The target is a HigB family toxin from the bacterium Duganella, the toxin half of a type II toxin-antitoxin system; the sequence used here may be one domain of the protein. Toxins of this family typically cut messenger RNA, and a partner antitoxin holds them in check.

Target sequence: MRLVSLKVLKDFCSRRPDASGSVRQWAQRIDSITPGNFSELRSFFGSVDHISPFTVFNLGGNKFRLIATVHYASGAVFIRWMLTHAEYDKWTRRYLQGKIKK

The binder is a nanobody, a single antibody domain of 126 residues, numbered here sequentially along the chain.

Starting design: QVQLQESGGGLVMTGGSLRLSCAVSGRTSNIGAAAWFRQAPGKEREFVSGMDWNSGTTYSADSVKDRFTISRDKTKNTVYLQMNSLKPEDTAVYYCAAGLFWLDDYYYSEDLYIYWGQGTQVTVSS

Structure prediction before any mutation:
């Protein structure tokens, strides 16, 4: 699939260089696949969640969360957030409060 | 996807020069970093020279800094390594690599580079 908004990953890896290997492995896999829906996408990853309208990927053995909107018809992944586990806990609270711009 | 293909390797005498080329094809708009690595027999692969794809800023390993120059042609999507004053210790397989983005404190790490060529052999003889 095509990756959009790589700046999100660049900014995160600038402050957390230890994520760079996990980002590389994720990017290699996502670049090599063309799933038609979430069920197929999930089959390529050990742990992936859907929190409408977002798809949440676990990276680095749960150290990191990549939050994206996946457009299956166009084959594109729009990267919205790259977060640590602690940041993701805060993000989910904001999501449930309706404070996350869709 | 992005594909990388090295060319220009070969046999050269000590003190000679060689220019390696790396053709970059596919979805090249996602390339933000390029580098050359090398691996000599029995050794770990090591960083040689790298470039921030957008700014054109370059960095080279201390062992090659005065002899090797990385460059690019954005219109041809090609990365070059000009190698001058070659020594027998420069004998290695040379790999072109590309990544999504450049990091000033991490450009030398293989972890930054997603795409790799198959390598080209450089042999420097006395």

Every structure and every effect on binding described here comes from a prediction model, not from a laboratory test.

In its modelled pose, the starting design leans on the target mainly through CDR3, its longest loop. Leu100 and Phe101 of the binder lie against a greasy stretch of target helix: Leu100 touches Leu6, while Phe101 covers Leu9, Lys10 and Cys13. Further along the loop, Leu103 meets Cys13 and Ser14, Tyr106 meets Pro17 and Ser20, and Asp111 rests on Ser20 and Gly21. Ile114 packs against Arg24 and Gln28 of the target and also hydrogen-bonds to Gln28 through its own backbone. Outside CDR3 the contacts are few: Asn30 in CDR1 touches Leu6, and Gln1 in the framework touches Asp31. This is the first working design, against which the first variant is compared.

### Variant 1: position 100

This variant has valine in place of Leu100, and it comes out far behind the working design in the prediction. Leu100 sits early in CDR3, with its side chain against Leu6 of the target. The model finds no reliable placement for the variant, so valine's own contacts cannot be read. Valine is just as water-avoiding but one carbon smaller, so it may fill the space beside Leu6 less well. The working design keeps Leu100.

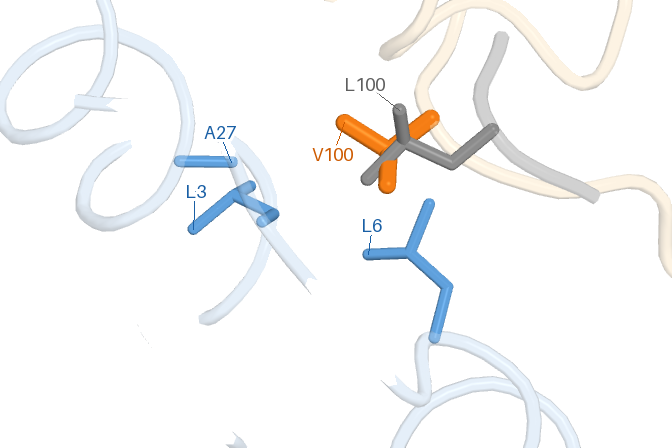
Valine in place of Leu100, near target residues Leu3, Leu6 and Ala27; the old side chain is gray, the new one orange and the target's residues blue. In every panel, a dashed line is a polar contact in that particular model; a bond that most other predictions lack is treated as absent in the text.

### Variant 2: positions 100 and 111

Two changes come together here: asparagine in place of Leu100 and alanine in place of Asp111. Predicted binding is sharply reduced. Before the changes, Leu100 packs on Leu6 of the target, and Asp111, late in CDR3, rests on Ser20 and Gly21. Neither new residue has a dependable position in the model. A polar asparagine is probably a poor match for greasy Leu6, but the pair cannot be separated, so the loss belongs to neither change alone. The working design is unchanged.

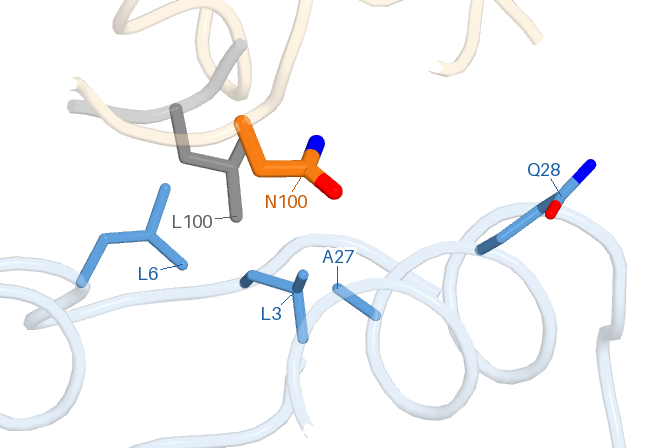
Asparagine in place of Leu100, with target residues Leu3, Leu6, Ala27 and Gln28.

### Variant 3: position 27

With tyrosine in place of Arg27, the nanobody is predicted to bind more weakly. Arg27 lies at the start of CDR1 and only grazes Arg2 of the target. Two positively charged side chains so close together would not obviously help binding, and an uncharged tyrosine might have seemed harmless. The slight contact does not explain the result, and the variant's own pose is too uncertain to add anything. Arg27 stays in the working design.

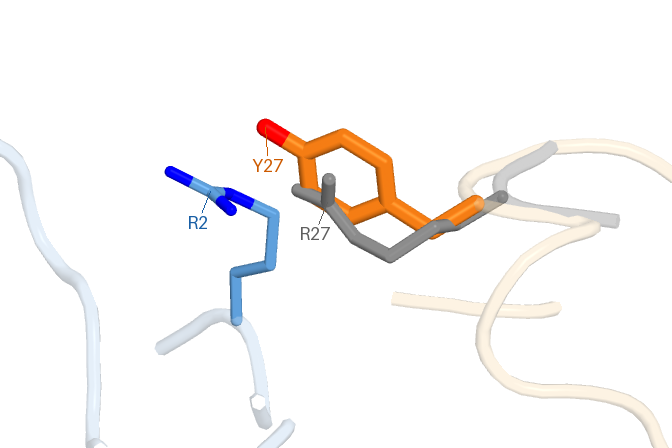
Tyrosine in place of Arg27, near target residue Arg2.

### Variant 4: position 113

Serine in place of Tyr113 comes out ahead in the prediction, and the change is carried forward. Position 113 is near the end of CDR3, where both the old tyrosine and the new serine make only marginal contact with Arg24 of the target. The differences appear elsewhere. In CDR1, Ser29 now packs on Arg2, and the side chain of Asn30 hydrogen-bonds to the backbone of Met1 and Leu3. In exchange, Leu103 loses Ser14, and Tyr106 loses Pro17 and Ser20. One possible reading is that the smaller serine lets the nanobody settle differently, with CDR1 closer to the target.

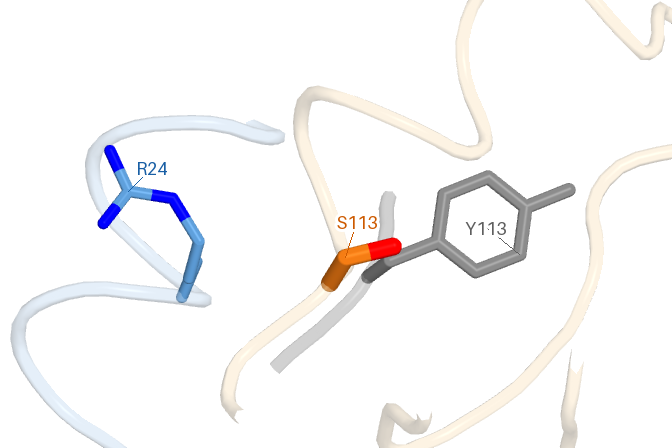
Serine in place of Tyr113, near target residue Arg24.

### Variant 5: position 108

Here asparagine replaces Tyr108, and the variant falls far behind the working design in the prediction. Tyr108 is in the middle of CDR3, where its ring packs on Pro17 of the target. Aromatic rings often stack well on proline, and asparagine offers only a small polar group instead, which may be why the change costs so much. The model does not place the variant firmly enough to show what asparagine does. Tyr108 is retained.

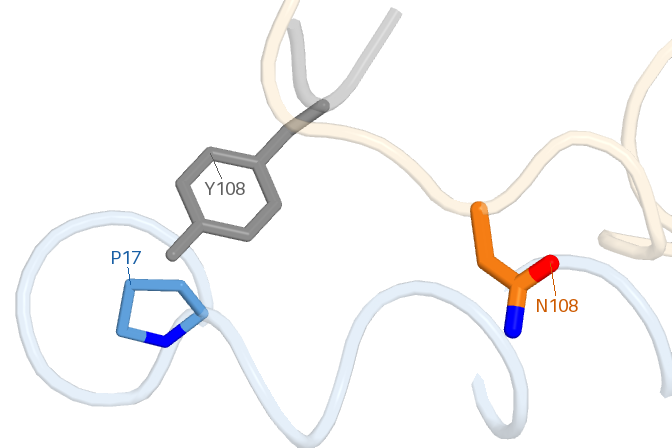
Asparagine in place of Tyr108, laid onto the earlier design's pose, near target residue Pro17.

### Variant 6: positions 30 and 111

This variant carries tyrosine in place of Asn30 and tyrosine in place of Asp111. It is predicted to bind much more weakly. In the working design, the side chain of Asn30 hydrogen-bonds to the backbone of Met1 and Leu3 and to Asp31, and it also packs on Arg2 and Leu3 of the target. Asp111 packs on Ser20 and hydrogen-bonds to Arg24 through its own backbone. Tyrosine is far bulkier than asparagine and may not fit among those polar contacts, but the variant has no clear pose, and the two changes cannot be told apart. Both original residues remain.

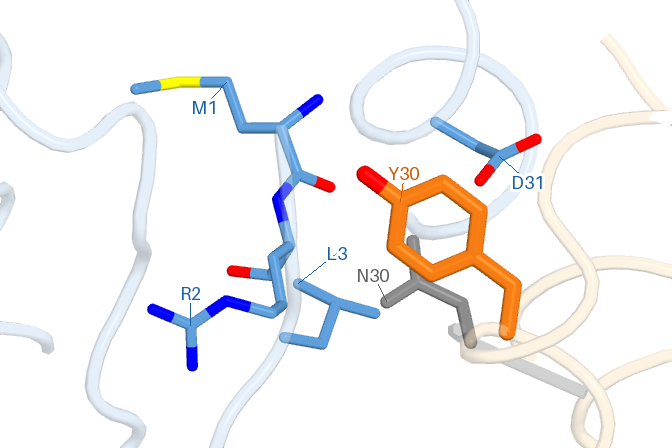
Tyrosine in place of Asn30, laid onto the earlier design's pose, with target residues Met1, Arg2, Leu3 and Asp31.

### Variant 7: positions 111 and 114

The changes are glutamate in place of Asp111 and leucine in place of Ile114. Together they improve predicted binding, and both enter the working design. Glu111 keeps the backbone hydrogen bond to Arg24 of the target but no longer packs on Ser20. Leu114 gains more: where Ile114 packed on Gln28 alone, leucine reaches Arg24, Ala27 and Gln28 and adds a backbone hydrogen bond to Gln28. The wider contact at position 114 is a plausible source of the gain, although the pair was not separated.

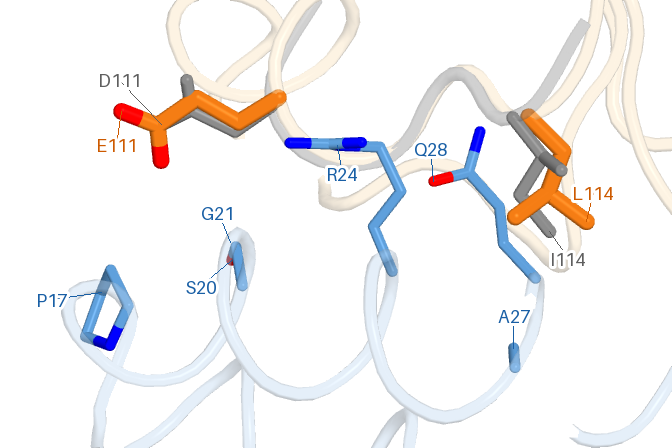
Glutamate in place of Asp111 and leucine in place of Ile114, with target residues Pro17, Ser20, Gly21, Arg24, Ala27 and Gln28.

### Variant 8: position 115

In this variant arginine stands in place of Tyr115, and predicted binding drops steeply. Tyr115, at the end of CDR3, hydrogen-bonds to Asp31 of the target through its side chain. On charge alone, arginine should suit an acidic partner, so the outcome suggests that opposite charge does not make up for losing the tyrosine here. With no trustworthy pose for the variant, the contacts cannot say why. The working design keeps Tyr115.

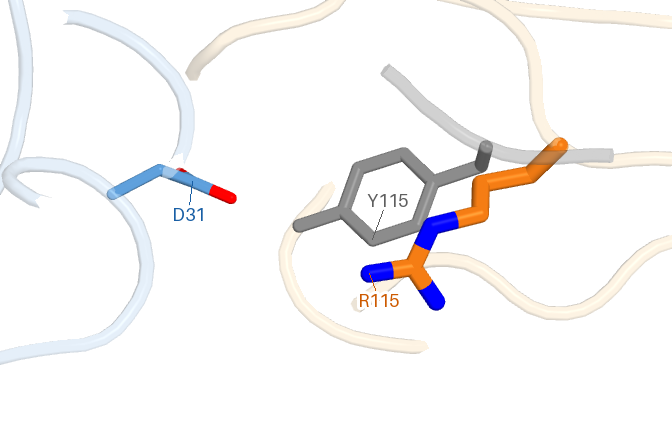
Arginine in place of Tyr115, near target residue Asp31.

### Variant 9: position 103

Tyrosine in place of Leu103 comes out behind in the prediction, though not by a large margin. Leu103 packs on Cys13 of the target. The tyrosine keeps that contact, adds packing on Ser14 and forms a backbone hydrogen bond to Ser14. Counted simply, the interface has grown, so these contacts do not explain the weaker prediction. Leu103 stays.

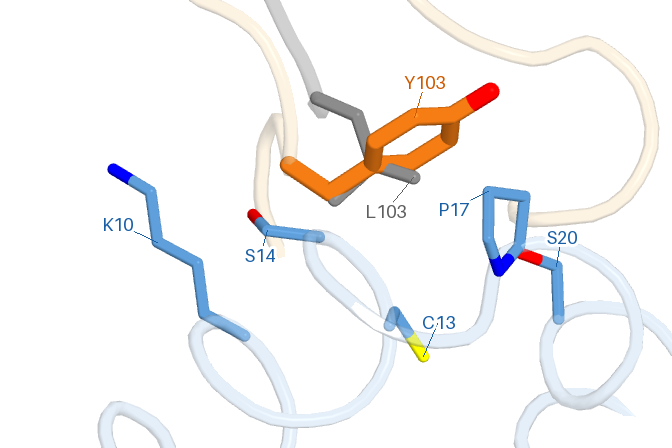
Tyrosine in place of Leu103, with target residues Lys10, Cys13, Ser14, Pro17 and Ser20.

### Variant 10: positions 52 and 101

Serine in place of Asp52 is combined here with glutamate in place of Phe101. The variant is predicted to bind far more weakly. Asp52, in CDR2, only brushes Lys10 of the target, whereas Phe101 packs broadly on Leu9, Lys10 and Cys13. Glutamate could attract Lys10, but it would also bring a charge to a largely greasy patch, which is the likelier problem. The variant has no settled pose, and the share of each change remains unknown. Neither is kept.

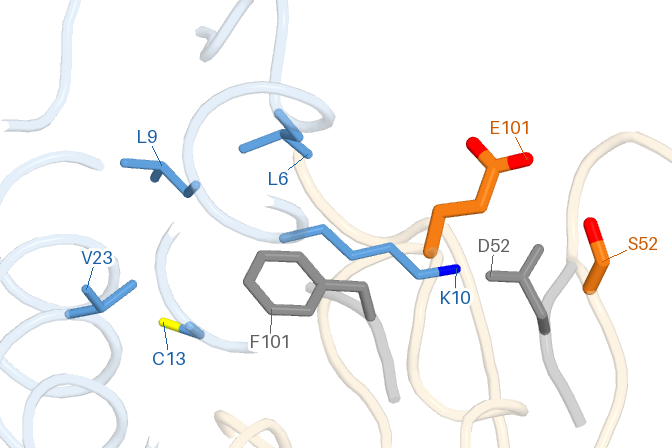
Glutamate in place of Phe101 and serine in place of Asp52, with target residues Leu6, Leu9, Lys10, Cys13 and Val23.

### Variant 11: position 101

Now leucine alone replaces Phe101, and again the variant lands far behind in the prediction. This time the pose is readable. Leucine packs on Leu6, Leu9 and Lys10 of the target but loses Cys13, while Leu114 of the binder loses Ala27. Leucine is water-avoiding too, so greasiness alone does not seem to be enough; the larger aromatic ring probably fills this patch better. Phe101 is kept.

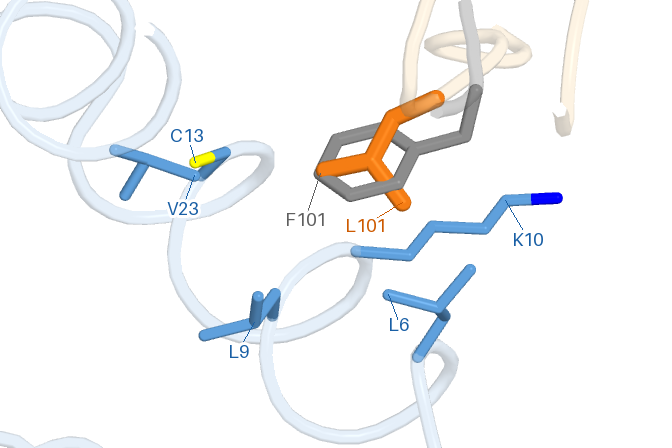
Leucine in place of Phe101, with target residues Leu6, Leu9, Lys10, Cys13 and Val23.

### Variant 12: positions 30 and 112

This variant pairs tryptophan in place of Asn30 with serine in place of Leu112. Predicted binding is heavily reduced. Asn30 hydrogen-bonds to the backbone of Met1 and Leu3 and to Asp31, and packs on Leu3, all on the target. Leu112, late in CDR3, packs on Ser20. Tryptophan is much larger than asparagine and serine much smaller than leucine, so either swap could disturb the fit. The model offers no firm pose that would divide the blame, and the working design stands.

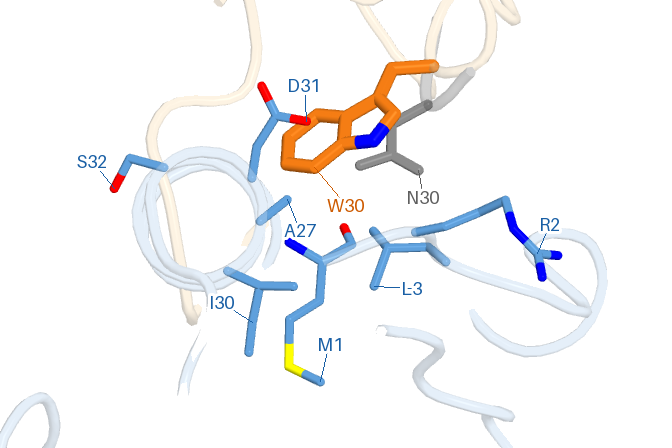
Tryptophan in place of Asn30, laid onto the earlier design's pose, with target residues Met1, Arg2, Leu3, Ala27, Ile30, Asp31 and Ser32.

### Variant 13: position 111

Tyrosine in place of Glu111 is predicted to bind more weakly, by a clear but not large step. The new side chain packs on Ser20 of the target, but the backbone hydrogen bond from position 111 to Arg24 disappears, and Leu114 loses its contact with Ala27. Packing on Ser20 apparently does not repay those losses. Glu111 remains.

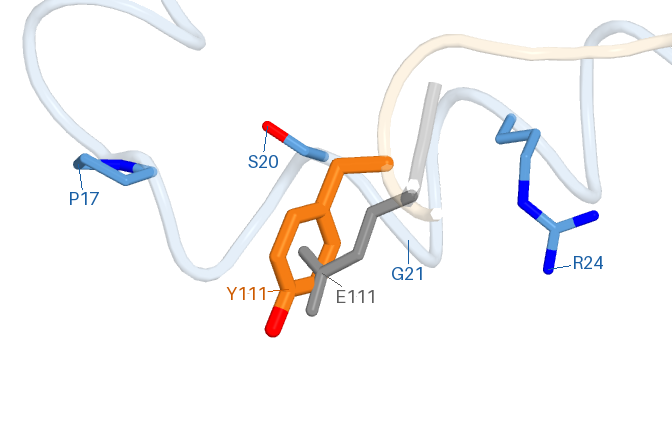
Tyrosine in place of Glu111, with target residues Pro17, Ser20, Gly21 and Arg24.

### Variant 14: positions 101 and 108

The two changes are isoleucine in place of Phe101 and aspartate in place of Tyr108. The variant comes out far behind the working design in the prediction. Both positions lose an aromatic ring: Phe101 packs on Leu9, Lys10 and Cys13 of the target, and Tyr108 on Pro17. That shared loss is a reasonable explanation, although no reliable pose supports it and the changes were made together. Both aromatic residues stay.

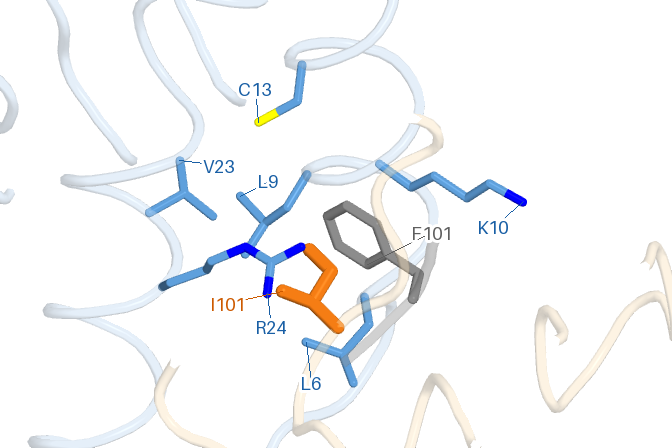
Isoleucine in place of Phe101, with target residues Leu6, Leu9, Lys10, Cys13, Val23 and Arg24.

### Variant 15: positions 29 and 55

Tyrosine in place of Ser29 is joined by glycine in place of Ser55. The variant comes out ahead in the prediction and becomes the working design. Position 29 is in CDR1, where serine packed on Arg2 of the target; tyrosine covers both Met1 and Arg2. Position 55, in CDR2, has no steady contact with the target before or after. The larger contact surface of tyrosine may account for the gain, but an indirect effect of glycine cannot be excluded.

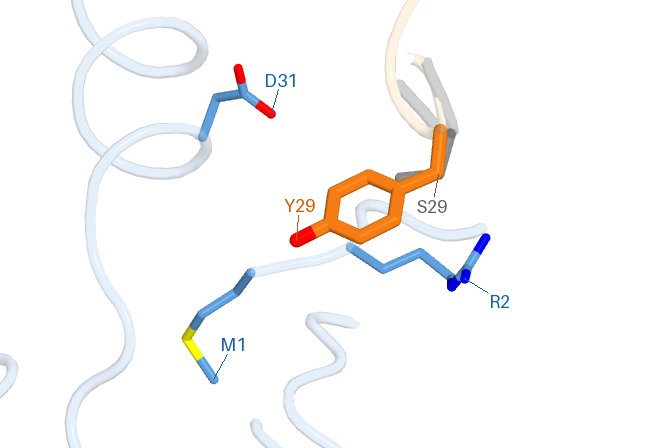
Tyrosine in place of Ser29, with target residues Met1, Arg2 and Asp31.

### Variant 16: positions 29 and 111

Here phenylalanine takes the place of Tyr29 and asparagine that of Glu111. Predicted binding falls a long way. Phenylalanine packs on Met1 and Arg2 of the target just as tyrosine did. Asparagine, by contrast, holds no steady contact, whereas Glu111 packed on Ser20 and hydrogen-bonded to Arg24 through its backbone. Leu114 also loses Arg24. The visible losses therefore gather around position 111, though the pairing prevents a firm verdict. The working design keeps Tyr29 and Glu111.

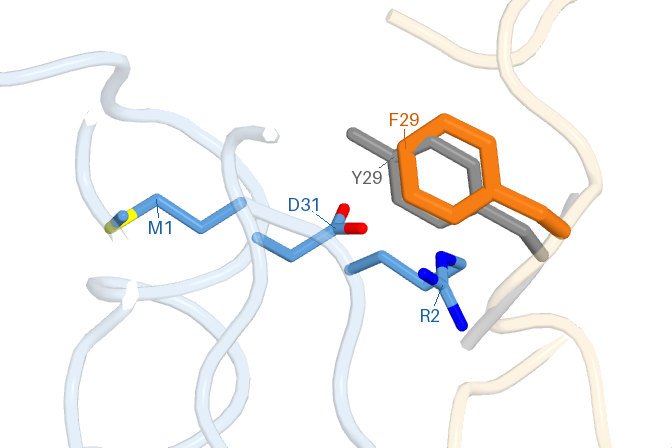
Phenylalanine in place of Tyr29, with target residues Met1, Arg2 and Asp31.

### Variant 17: position 112

Phenylalanine in place of Leu112 leaves the variant behind the working design in the prediction, by a plain margin. Leu112 packs on Ser20 and Val23 of the target. Phenylalanine holds Ser20 and gains Cys13 but gives up Val23, and Leu100 of the binder loses Leu6. The bulkier ring may push its neighbors out of place. Leu112 is retained.

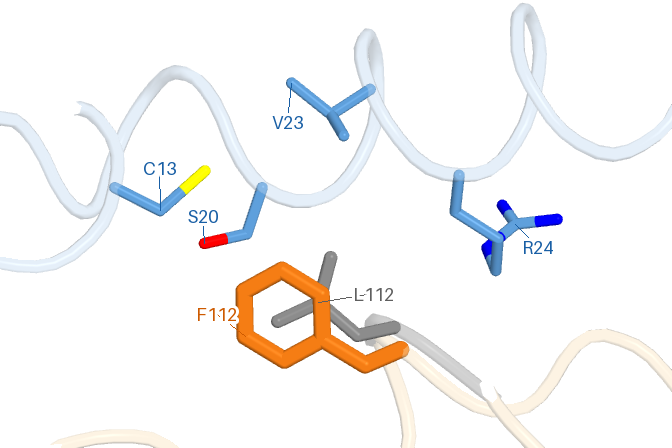
Phenylalanine in place of Leu112, with target residues Cys13, Ser20, Val23 and Arg24.

### Variant 18: positions 100 and 113

This variant has phenylalanine in place of Leu100 and tyrosine in place of Ser113, the latter restoring the starting residue. It is predicted to bind much more weakly. Leu100 packs on Leu6 and Ala27 of the target, while Ser113 barely meets Arg24. Both replacements are larger, and crowding is a possible cause, but the pose is unclear and the effects are not separated. The working design is left as it was.

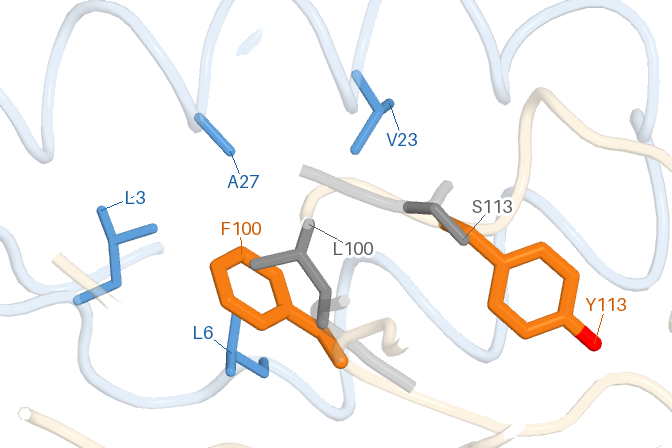
Phenylalanine in place of Leu100 and tyrosine in place of Ser113, with target residues Leu3, Leu6, Val23 and Ala27.

### The final design

The best design overall is the one reached at variant 15. It differs from the start by tyrosine at 29, glycine at 55, glutamate at 111, serine at 113 and leucine at 114, and it comes out far ahead of the starting design in the prediction.

Final design: QVQLQESGGGLVMTGGSLRLSCAVSGRTYNIGAAAWFRQAPGKEREFVSGMDWNGGTTYSADSVKDRFTISRDKTKNTVYLQMNSLKPEDTAVYYCAAGLFWLDDYYYSEELSLYWGQGTQVTVSS

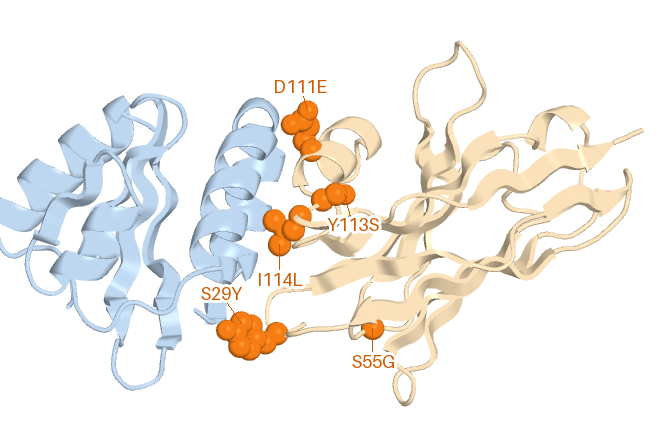
The whole final complex, with the target in pale blue, the binder in pale orange and the side chains that differ from the start as orange spheres.

### What this target wants from a binder

The predictions favor a CDR3 that lays water-avoiding side chains along the target's helical surface. Phe101 is central, covering Leu9, Lys10 and Cys13: leucine alone costs a great deal there, and isoleucine and glutamate also fail to help in paired changes. Leu100, against Leu6 and Ala27, calls for leucine, since even valine is predicted to be much weaker. Leu103 and Leu112 are each favored over a larger aromatic residue. Tyr108 should keep its ring against Pro17 and Ser20.

Polar contacts matter at the edges. Tyr115 hydrogen-bonds to Asp31, and arginine is a poor substitute. Asn30 hydrogen-bonds to Asp31 and to the backbone of Met1 and Leu3; large aromatic residues there appear only in losing pairs, so caution is wiser than a rule. Arg27 is favored over tyrosine, and in the final model it hydrogen-bonds to the backbone of Asp31.

At position 111, glutamate is favored over tyrosine, while its advantage over aspartate was seen only alongside leucine at 114. That leucine reaches Arg24, Ala27 and Gln28. Tyrosine at 29 widens contact with Met1 and Arg2, but its gain came together with glycine at 55. Serine at 113 is the clearest single gain, and a reminder that a small residue with little contact of its own can still favor a better predicted fit.

What to avoid, then, is trimming or charging the greasy core, adding bulk where leucine already fits, and judging a change only by the number of contacts it adds.